Side-chain replacements in a minibinder directed at a peroxiredoxin

The site on this Propionibacteriaceae peroxiredoxin posed a mixed chemical problem. Exposed aromatic and aliphatic side chains lay among charged and hydroxyl-bearing ones, so a binder had to cover nonpolar surface while accommodating polar groups otherwise solvated by water. All structures and binding effects described here were predicted by computation, and none was measured.

Target sequence: MSVPGIGDRVGVVEATNQFGQGVRLGEGGWSLLFFYPFAFTGICTGELGRLRADRQAYADAGCRIAAISCDTMFSLRVFDDREGFGFDLVADHWPHGAIAERFGVFDAERGCAIRGSFLLDPDGVLRWSVVNPIGEGRDLDAHLAVVRELTSAGGDAPAAG

Starting binder sequence: PRLRVIIKRADGKNLAFDLIRDDEGELFVVAFIEDDDGNIEEISSDTVKKHAPKALEEFKKKY

The predicted pose of the binder on its target:
């Protein structure tokens, strides 16, 4: 299992959202890929709620949000109906965890993603990432601050840690 | 908490129910049919009462 490094060209991530629609991440704009273990749980709902609250700031920065879990699109639709996120909830259900595994954040014992965040530029190059264990929520203020900094500098400035 | 109930159908597909209780205590049931290639089709969640009523009752009591 490996985590992509800053500067690696991950390329386009093809996915399916909570409505069964195809989405392509890592092209045409900045993409924040936000992996989380399970819909409907406290830490996950809190983190996604912060992304929801900041949704306009991400849009203003030209950065789409894709929250990714191994839930089916049907469960994610119900979750979205309740919460009103306004961004894509990606169903990494089949093959189970394949997207999470591509980013090195699939927990095979639990059958879910750990808390990994990956910021891809418009060319699919990884510019920033964090990985937390399942029990540790991420710093969403830091997420937004980094996205604002990197997107305002464009795609030509590397996001060296 | 969450629980998936799977019932193998005679046609080889799985009838599945996701039983979910969120942190506020709300119960959600999502029902679908899944084949071996991962193709899924949503069905009415009310079918859980016909096909897995005991599992639903036990889930409600435990969680």

The starting binder met the site mainly with its β-strands. Its Ile20 and Phe28 lay against target Phe40, while its Val30, Phe32, Ile40 and Glu42 gathered around target Phe74. Binder Arg2 paired with target Asp71, and binder Asp22 and Glu24 with target Arg82. Each mutant was made from, and compared with, the best design so far, termed the parent. All replacements were in the binder.

1. Scoring Lys8Pro, Phe28Tyr and Asp37Asn together suggested better binding to the target. On strand 3, Tyr28 kept the phenylalanine's packing against target Phe40 and Val78, though not Arg82. Loop residue 37 lost its backbone hydrogen bond to target Trp94, and position 8 made no persistent contact before or after. Binder Asp23 took over from Glu24 in pairing with target Arg82, and its hydrogen bonding moved from the backbone of target Gly42 to that of Phe40. This rearrangement may have helped, but no single replacement could be credited. The mutant became the parent.

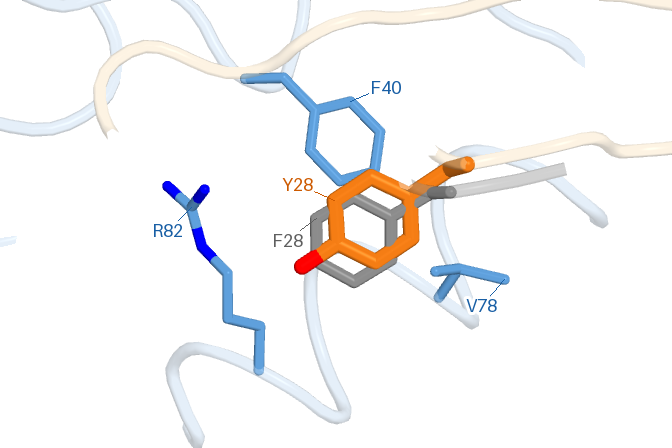
Phe28Tyr beside target Phe40, Val78 and Arg82, with the old side chain gray, the new one orange and target residues blue. In every panel, a dashed line is a polar contact in that particular model; a bond that most other predictions lack is treated as absent in the text.

2. The Asp23Trp/Glu34Asn mutant was predicted to bind far more weakly than the parent. Binder Asp23 had engaged the target's Phe40–Gly42 loop and Arg82, and Glu34 on strand 3 had hydrogen-bonded to target His93. No reliable binding arrangement emerged, possibly because these carboxylates were lost and a bulky indole entered a closely fitting loop.

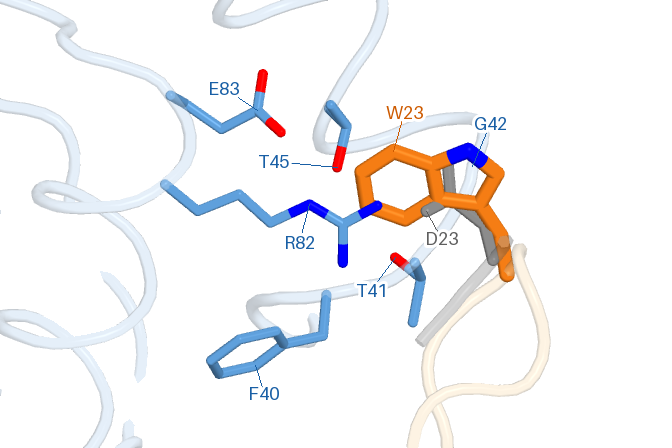
Asp23Trp with target Phe40, Thr41, Gly42 and Arg82.

3. Modelled binding deteriorated sharply after Arg2Lys, Asp22Val and Asp36Phe. In the parent, Arg2 had paired with target Asp71, Asp22 on strand 2 had paired with target Arg82, and Asp36 had only grazed target Trp94. The mutant could not be placed with confidence. Valine cannot form a salt bridge, which made position 22 a plausible but unproven cause.

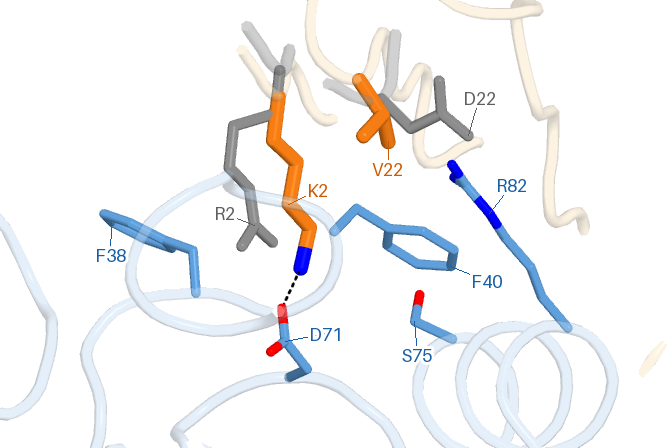
Arg2Lys and Asp22Val with target Phe38, Phe40, Asp71 and Arg82.

4. With Arg2Tyr and Glu41Val installed, the design was expected to be a far inferior binder. Arg2 on strand 1 had rested on target Phe38 while pairing with Asp71, whereas Glu41 on strand 4 had scarcely reached target Phe74. Tyrosine could not supply arginine's charge, but the complex was too uncertain to establish what had changed.

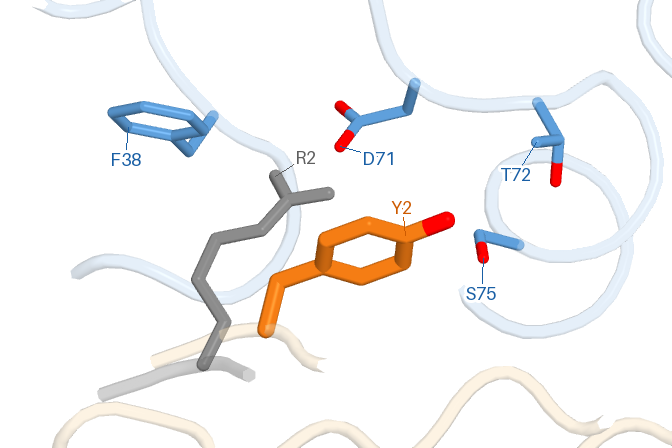
Arg2Tyr with target Phe38, Asp71, Thr72 and Ser75.

5. For Arg4Tyr, Asp23Ile and Asn37Ile, binding was expected to fall. The binder settled in a different orientation, with its Tyr4 against target Thr72, its Ile23 against target Ile134 and its Ile37 free of lasting contact. The links from position 23 to the target's Phe40 loop and Arg82 disappeared, suggesting that the aspartate had helped to orient the binder.

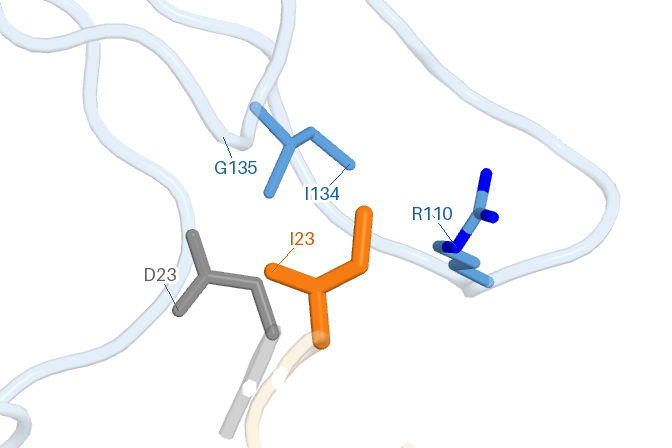
Asp23Ile with target Arg110, Ile134 and Gly135, the old binder superimposed on the new pose.

6. Scoring Ile20Tyr with Ile43Val suggested much better binding. On strand 2, Ile20 had reached only target Phe40. Tyr20 packed against target Phe38, Ala39, Phe40, Asp71 and Ser75, and hydrogen-bonded to Asp71 and Ser75. A ring tipped with a hydroxyl appeared well suited to this patch, covering its nonpolar part while satisfying its polar groups. Binder Tyr28 also gained a hydrogen bond to target Arg82, although binder Arg2 lost its salt bridge. Position 43 made no sustained contact in either form, so Tyr20 was the likelier source of the gain, though it was not tested alone. Both replacements were carried into the new parent.

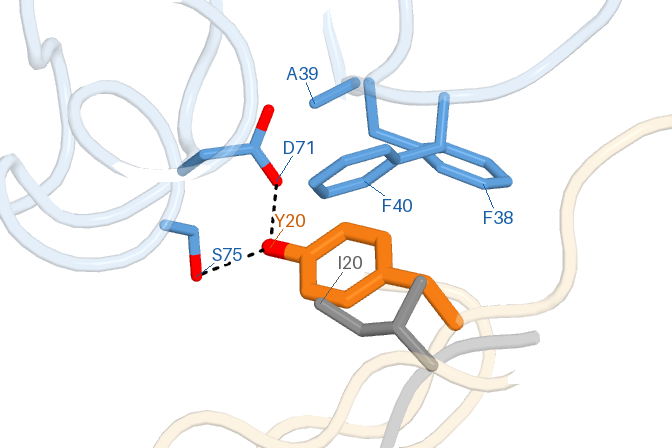
Ile20Tyr with target Phe38, Ala39, Phe40, Asp71 and Ser75.

7. The Arg2Tyr/Tyr20Ile/Tyr28Phe mutant was predicted to bind much more weakly than the parent. Binder Tyr2 lost touch with target Phe38, binder Ile20 again reached only target Phe40, and binder Phe28 could not hydrogen-bond to target Arg82. New salt bridges from binder Glu24 and Glu26 to that arginine apparently did not compensate.

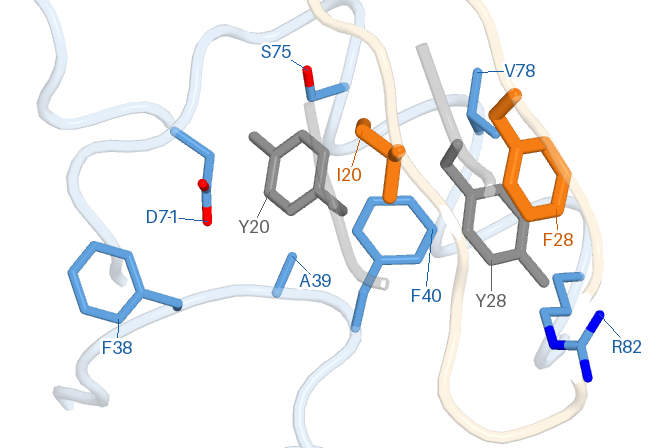
Tyr20Ile and Tyr28Phe with target Phe38, Phe40, Asp71, Ser75 and Arg82.

8. Computed binding deteriorated greatly after Tyr28Met, Gly38Trp and Ile40Leu. The parent's Tyr28 had covered target Phe40, Val78 and Arg82, and its Ile40 on strand 4 had covered target Thr72, Met73 and Phe74. No dependable complex was obtained. Loss of the ring, altered branching at position 40, or a large residue in place of a glycine near target Trp94 could each have contributed.

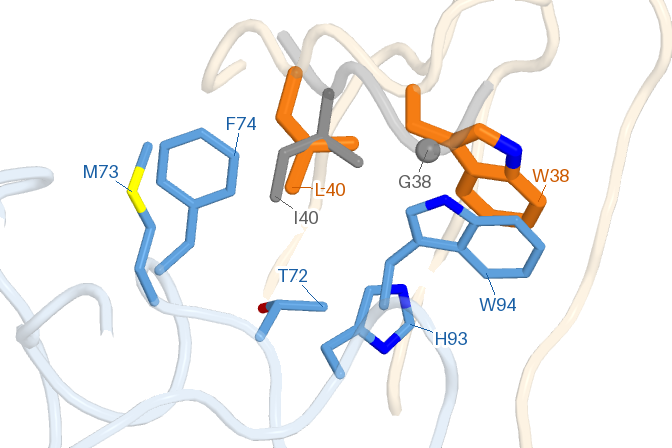
Ile40Leu and Gly38Trp with target Thr72, Met73, Phe74, His93 and Trp94.

9. With Pro1Met, Arg4His and Gly38Phe installed, the design was predicted to be a markedly inferior binder. All three original residues had only brushed the target. Binder Phe38 now packed against target Gln18, Phe19, Met73, Phe74 and Arg77, and binder Met1 against target Arg110, but the whole binder had shifted. The new contacts thus belonged to another, apparently poorer, arrangement.

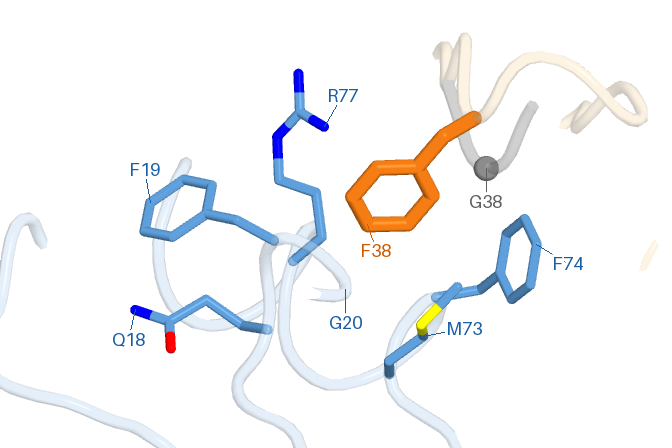
Gly38Phe with target Gln18, Phe19, Met73, Phe74 and Arg77, the old binder superimposed on the new pose.

10. For Tyr28Phe with Glu42Phe, binding was expected to fall steeply. Binder Phe28 still lay against target Phe40 and Arg82, but lost the hydrogen bond to Arg82 and the packing on Val78. On strand 4, Phe42 met target Phe74 as the glutamate had, while binder Ile40 lost contact with target Met73. The missing hydroxyl may have mattered, but its effect could not be separated from that of Phe42.

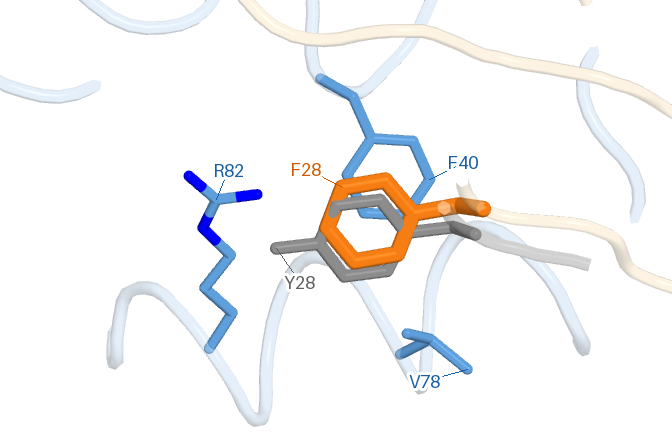
Tyr28Phe with target Phe40, Val78 and Arg82.

11. Scoring Tyr20Ile with Tyr28Phe suggested far poorer binding. The tyrosines' hydrogen bonds vanished, and packing from position 20 shrank to target Phe40. Salt bridges returned from binder Arg2, Glu24 and Glu42 to target Asp71, Arg82 and Arg77, respectively, without rescuing the design. Removing both tyrosines was therefore enough for a large loss, even without the Arg2Tyr of mutant 7.

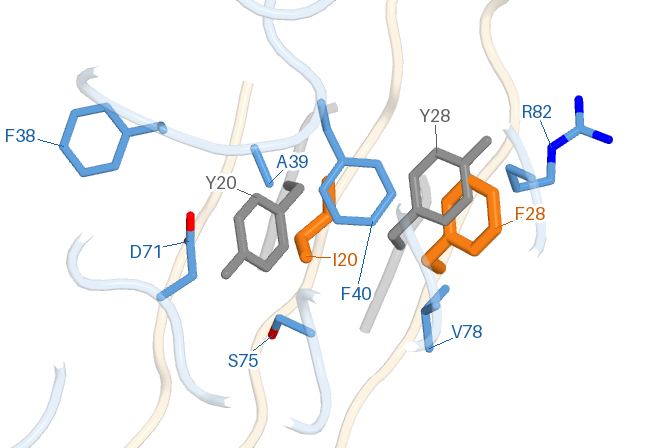
Tyr20Ile and Tyr28Phe with target Phe40, Asp71, Ser75, Val78 and Arg82.

12. The Arg2Met/Asp23Thr mutant was predicted to bind more weakly than the parent. Binder Met2 only skimmed target Phe38, on which the arginine had rested. Binder Thr23 touched target Gly42 but lacked the aspartate's hydrogen bond to its backbone. Either loosened contact might have accounted for the decline.

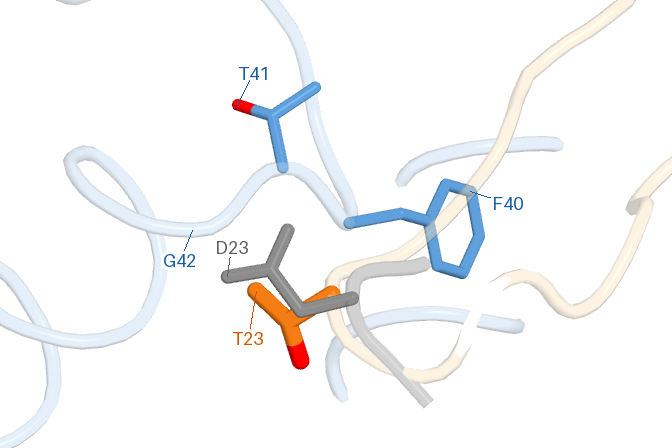
Asp23Thr with target Phe40, Thr41 and Gly42.

13. Modelled binding deteriorated severely after Arg4Lys, Asp23Glu and Tyr28Glu. The mutant's position on the target was unresolved. Binder Arg4 had been peripheral, so the likelier causes were the longer side chain at position 23, beside target Gly42, and the substitution of a carboxylate for the ring that had covered target Phe40 and Val78.

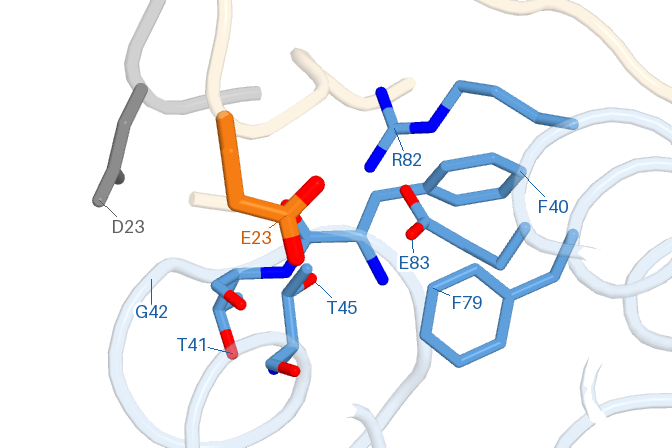
Asp23Glu with target Phe40, Thr41, Gly42 and Arg82, the mutant superimposed on the parent's pose.

14. With Glu34Tyr, Asn37Asp and Gly38Asp installed, the design was expected to be a much poorer binder. The parent's Glu34 had hydrogen-bonded to target His93, and its Asn37 and Gly38 had lightly touched target Trp94. No trustworthy placement was found. Losing the histidine's partner or glycine's backbone freedom may have been responsible.

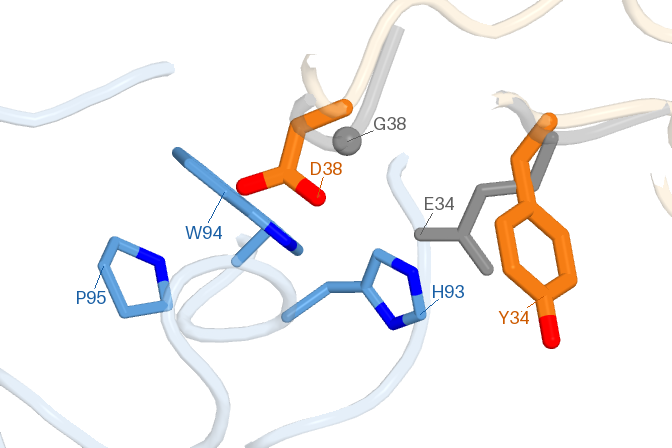
Glu34Tyr and Gly38Asp with target His93, Trp94 and Pro95, the mutant superimposed on the parent's pose.

15. For Asn37Leu, Ile40Met and Glu42Ile, binding was expected to fall. Binder Met40 kept contact with target Thr72 and Phe74 but exchanged Met73 for His93. Binder Ile42 still met target Phe74, and Leu37 remained marginal to the interface. Added hydrophobicity brought no evident benefit, and these modest contact changes did not clearly explain the loss.

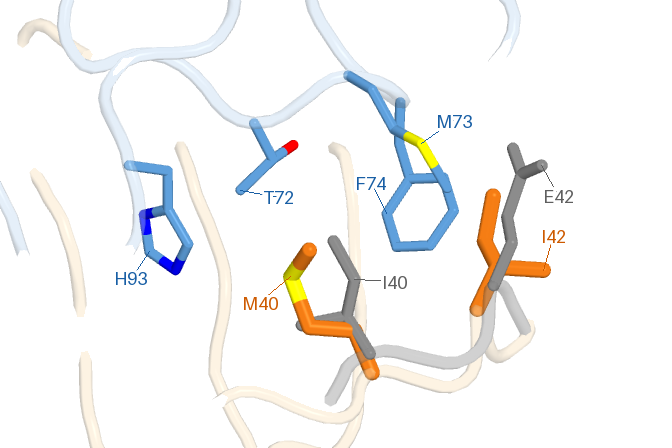
Ile40Met and Glu42Ile with target Thr72, Met73, Phe74 and His93.

16. Scoring Tyr28Asn with Gly38Tyr suggested much poorer binding. The mutant yielded no well-defined complex. Asparagine was probably too short and polar to replace the ring against target Phe40, Val78 and Arg82, although exchanging the glycine near target Trp94 for a bulky residue could also have hurt.

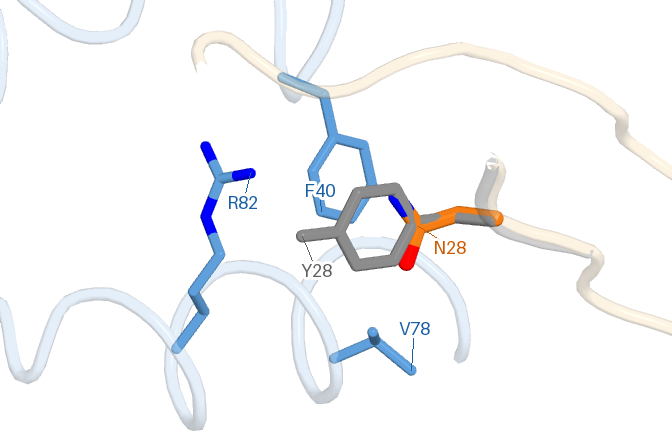
Tyr28Asn with target Phe40, Val78 and Arg82, the mutant superimposed on the parent's pose.

17. The Val30Leu/Glu41Pro mutant was predicted to bind far more weakly than the parent. Val30 on strand 3 had fitted against target Phe74 and Ser75, while binder Glu41 had made little contact. The new contacts could not be assigned reliably. Leucine may have crowded the interface, or proline, which lacks a backbone NH, may have disrupted strand 4.

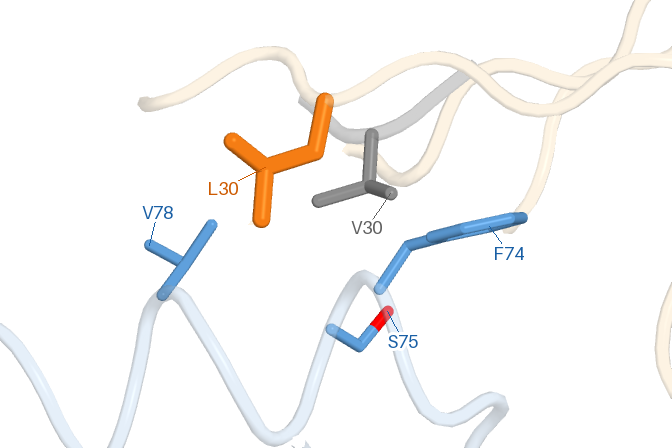
Val30Leu with target Phe74, Ser75 and Val78, the mutant superimposed on the parent's pose.

18. Computed binding deteriorated sharply after Tyr20Phe and Asn37Asp. Binder Phe20 still touched target Phe40 and Ser75, but lost the hydrogen bonds to Asp71 and Ser75 and the packing against Phe38, Ala39 and Asp71. Binder Asp37 regained a backbone hydrogen bond to target Trp94. The tyrosine hydroxyl thus seemed to seat the ring as well as to bond, although a cost from Asn37Asp could not be excluded.

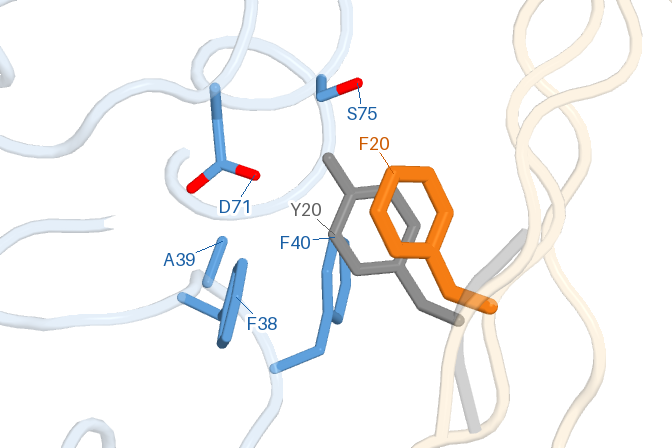
Tyr20Phe with target Phe38, Ala39, Phe40, Asp71 and Ser75.

The best design overall was mutant 6, which carried Lys8Pro, Ile20Tyr, Phe28Tyr, Asp37Asn and Ile43Val. Its interface was modelled with confidence, and it was predicted to bind far better than the starting design.

Final binder sequence: PRLRVIIPRADGKNLAFDLYRDDEGELYVVAFIEDDNGNIEEVSSDTVKKHAPKALEEFKKKY

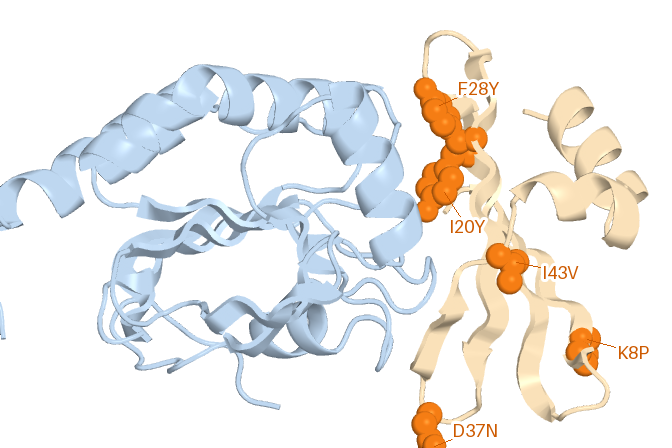
The final complex, with the target pale blue, the binder pale orange and side chains that differ from the start as orange spheres.

The predictions favored a binder whose aromatic residues also satisfied the site's polar groups. They chiefly favored tyrosine at position 20, lying against target Phe38 and Phe40 and bonding to Asp71 and Ser75, together with tyrosine at position 28, covering target Phe40 and Val78 and bonding to Arg82. Binder Val30, Phe32 and Ile40 supplied nonpolar packing around target Phe74. Acidic binder residues Asp22, Asp23 and Glu34 engaged target Arg82, the Gly42 backbone and His93, respectively, and binder Arg2 rested on target Phe38. The predictions disfavored mutants that removed either tyrosine, replaced Arg2 or those acids, enlarged Gly38, reshaped the packing around target Phe74, or put proline in strand 4. Because the replacements were made in groups, these cautions applied more firmly to the combinations than to any single position.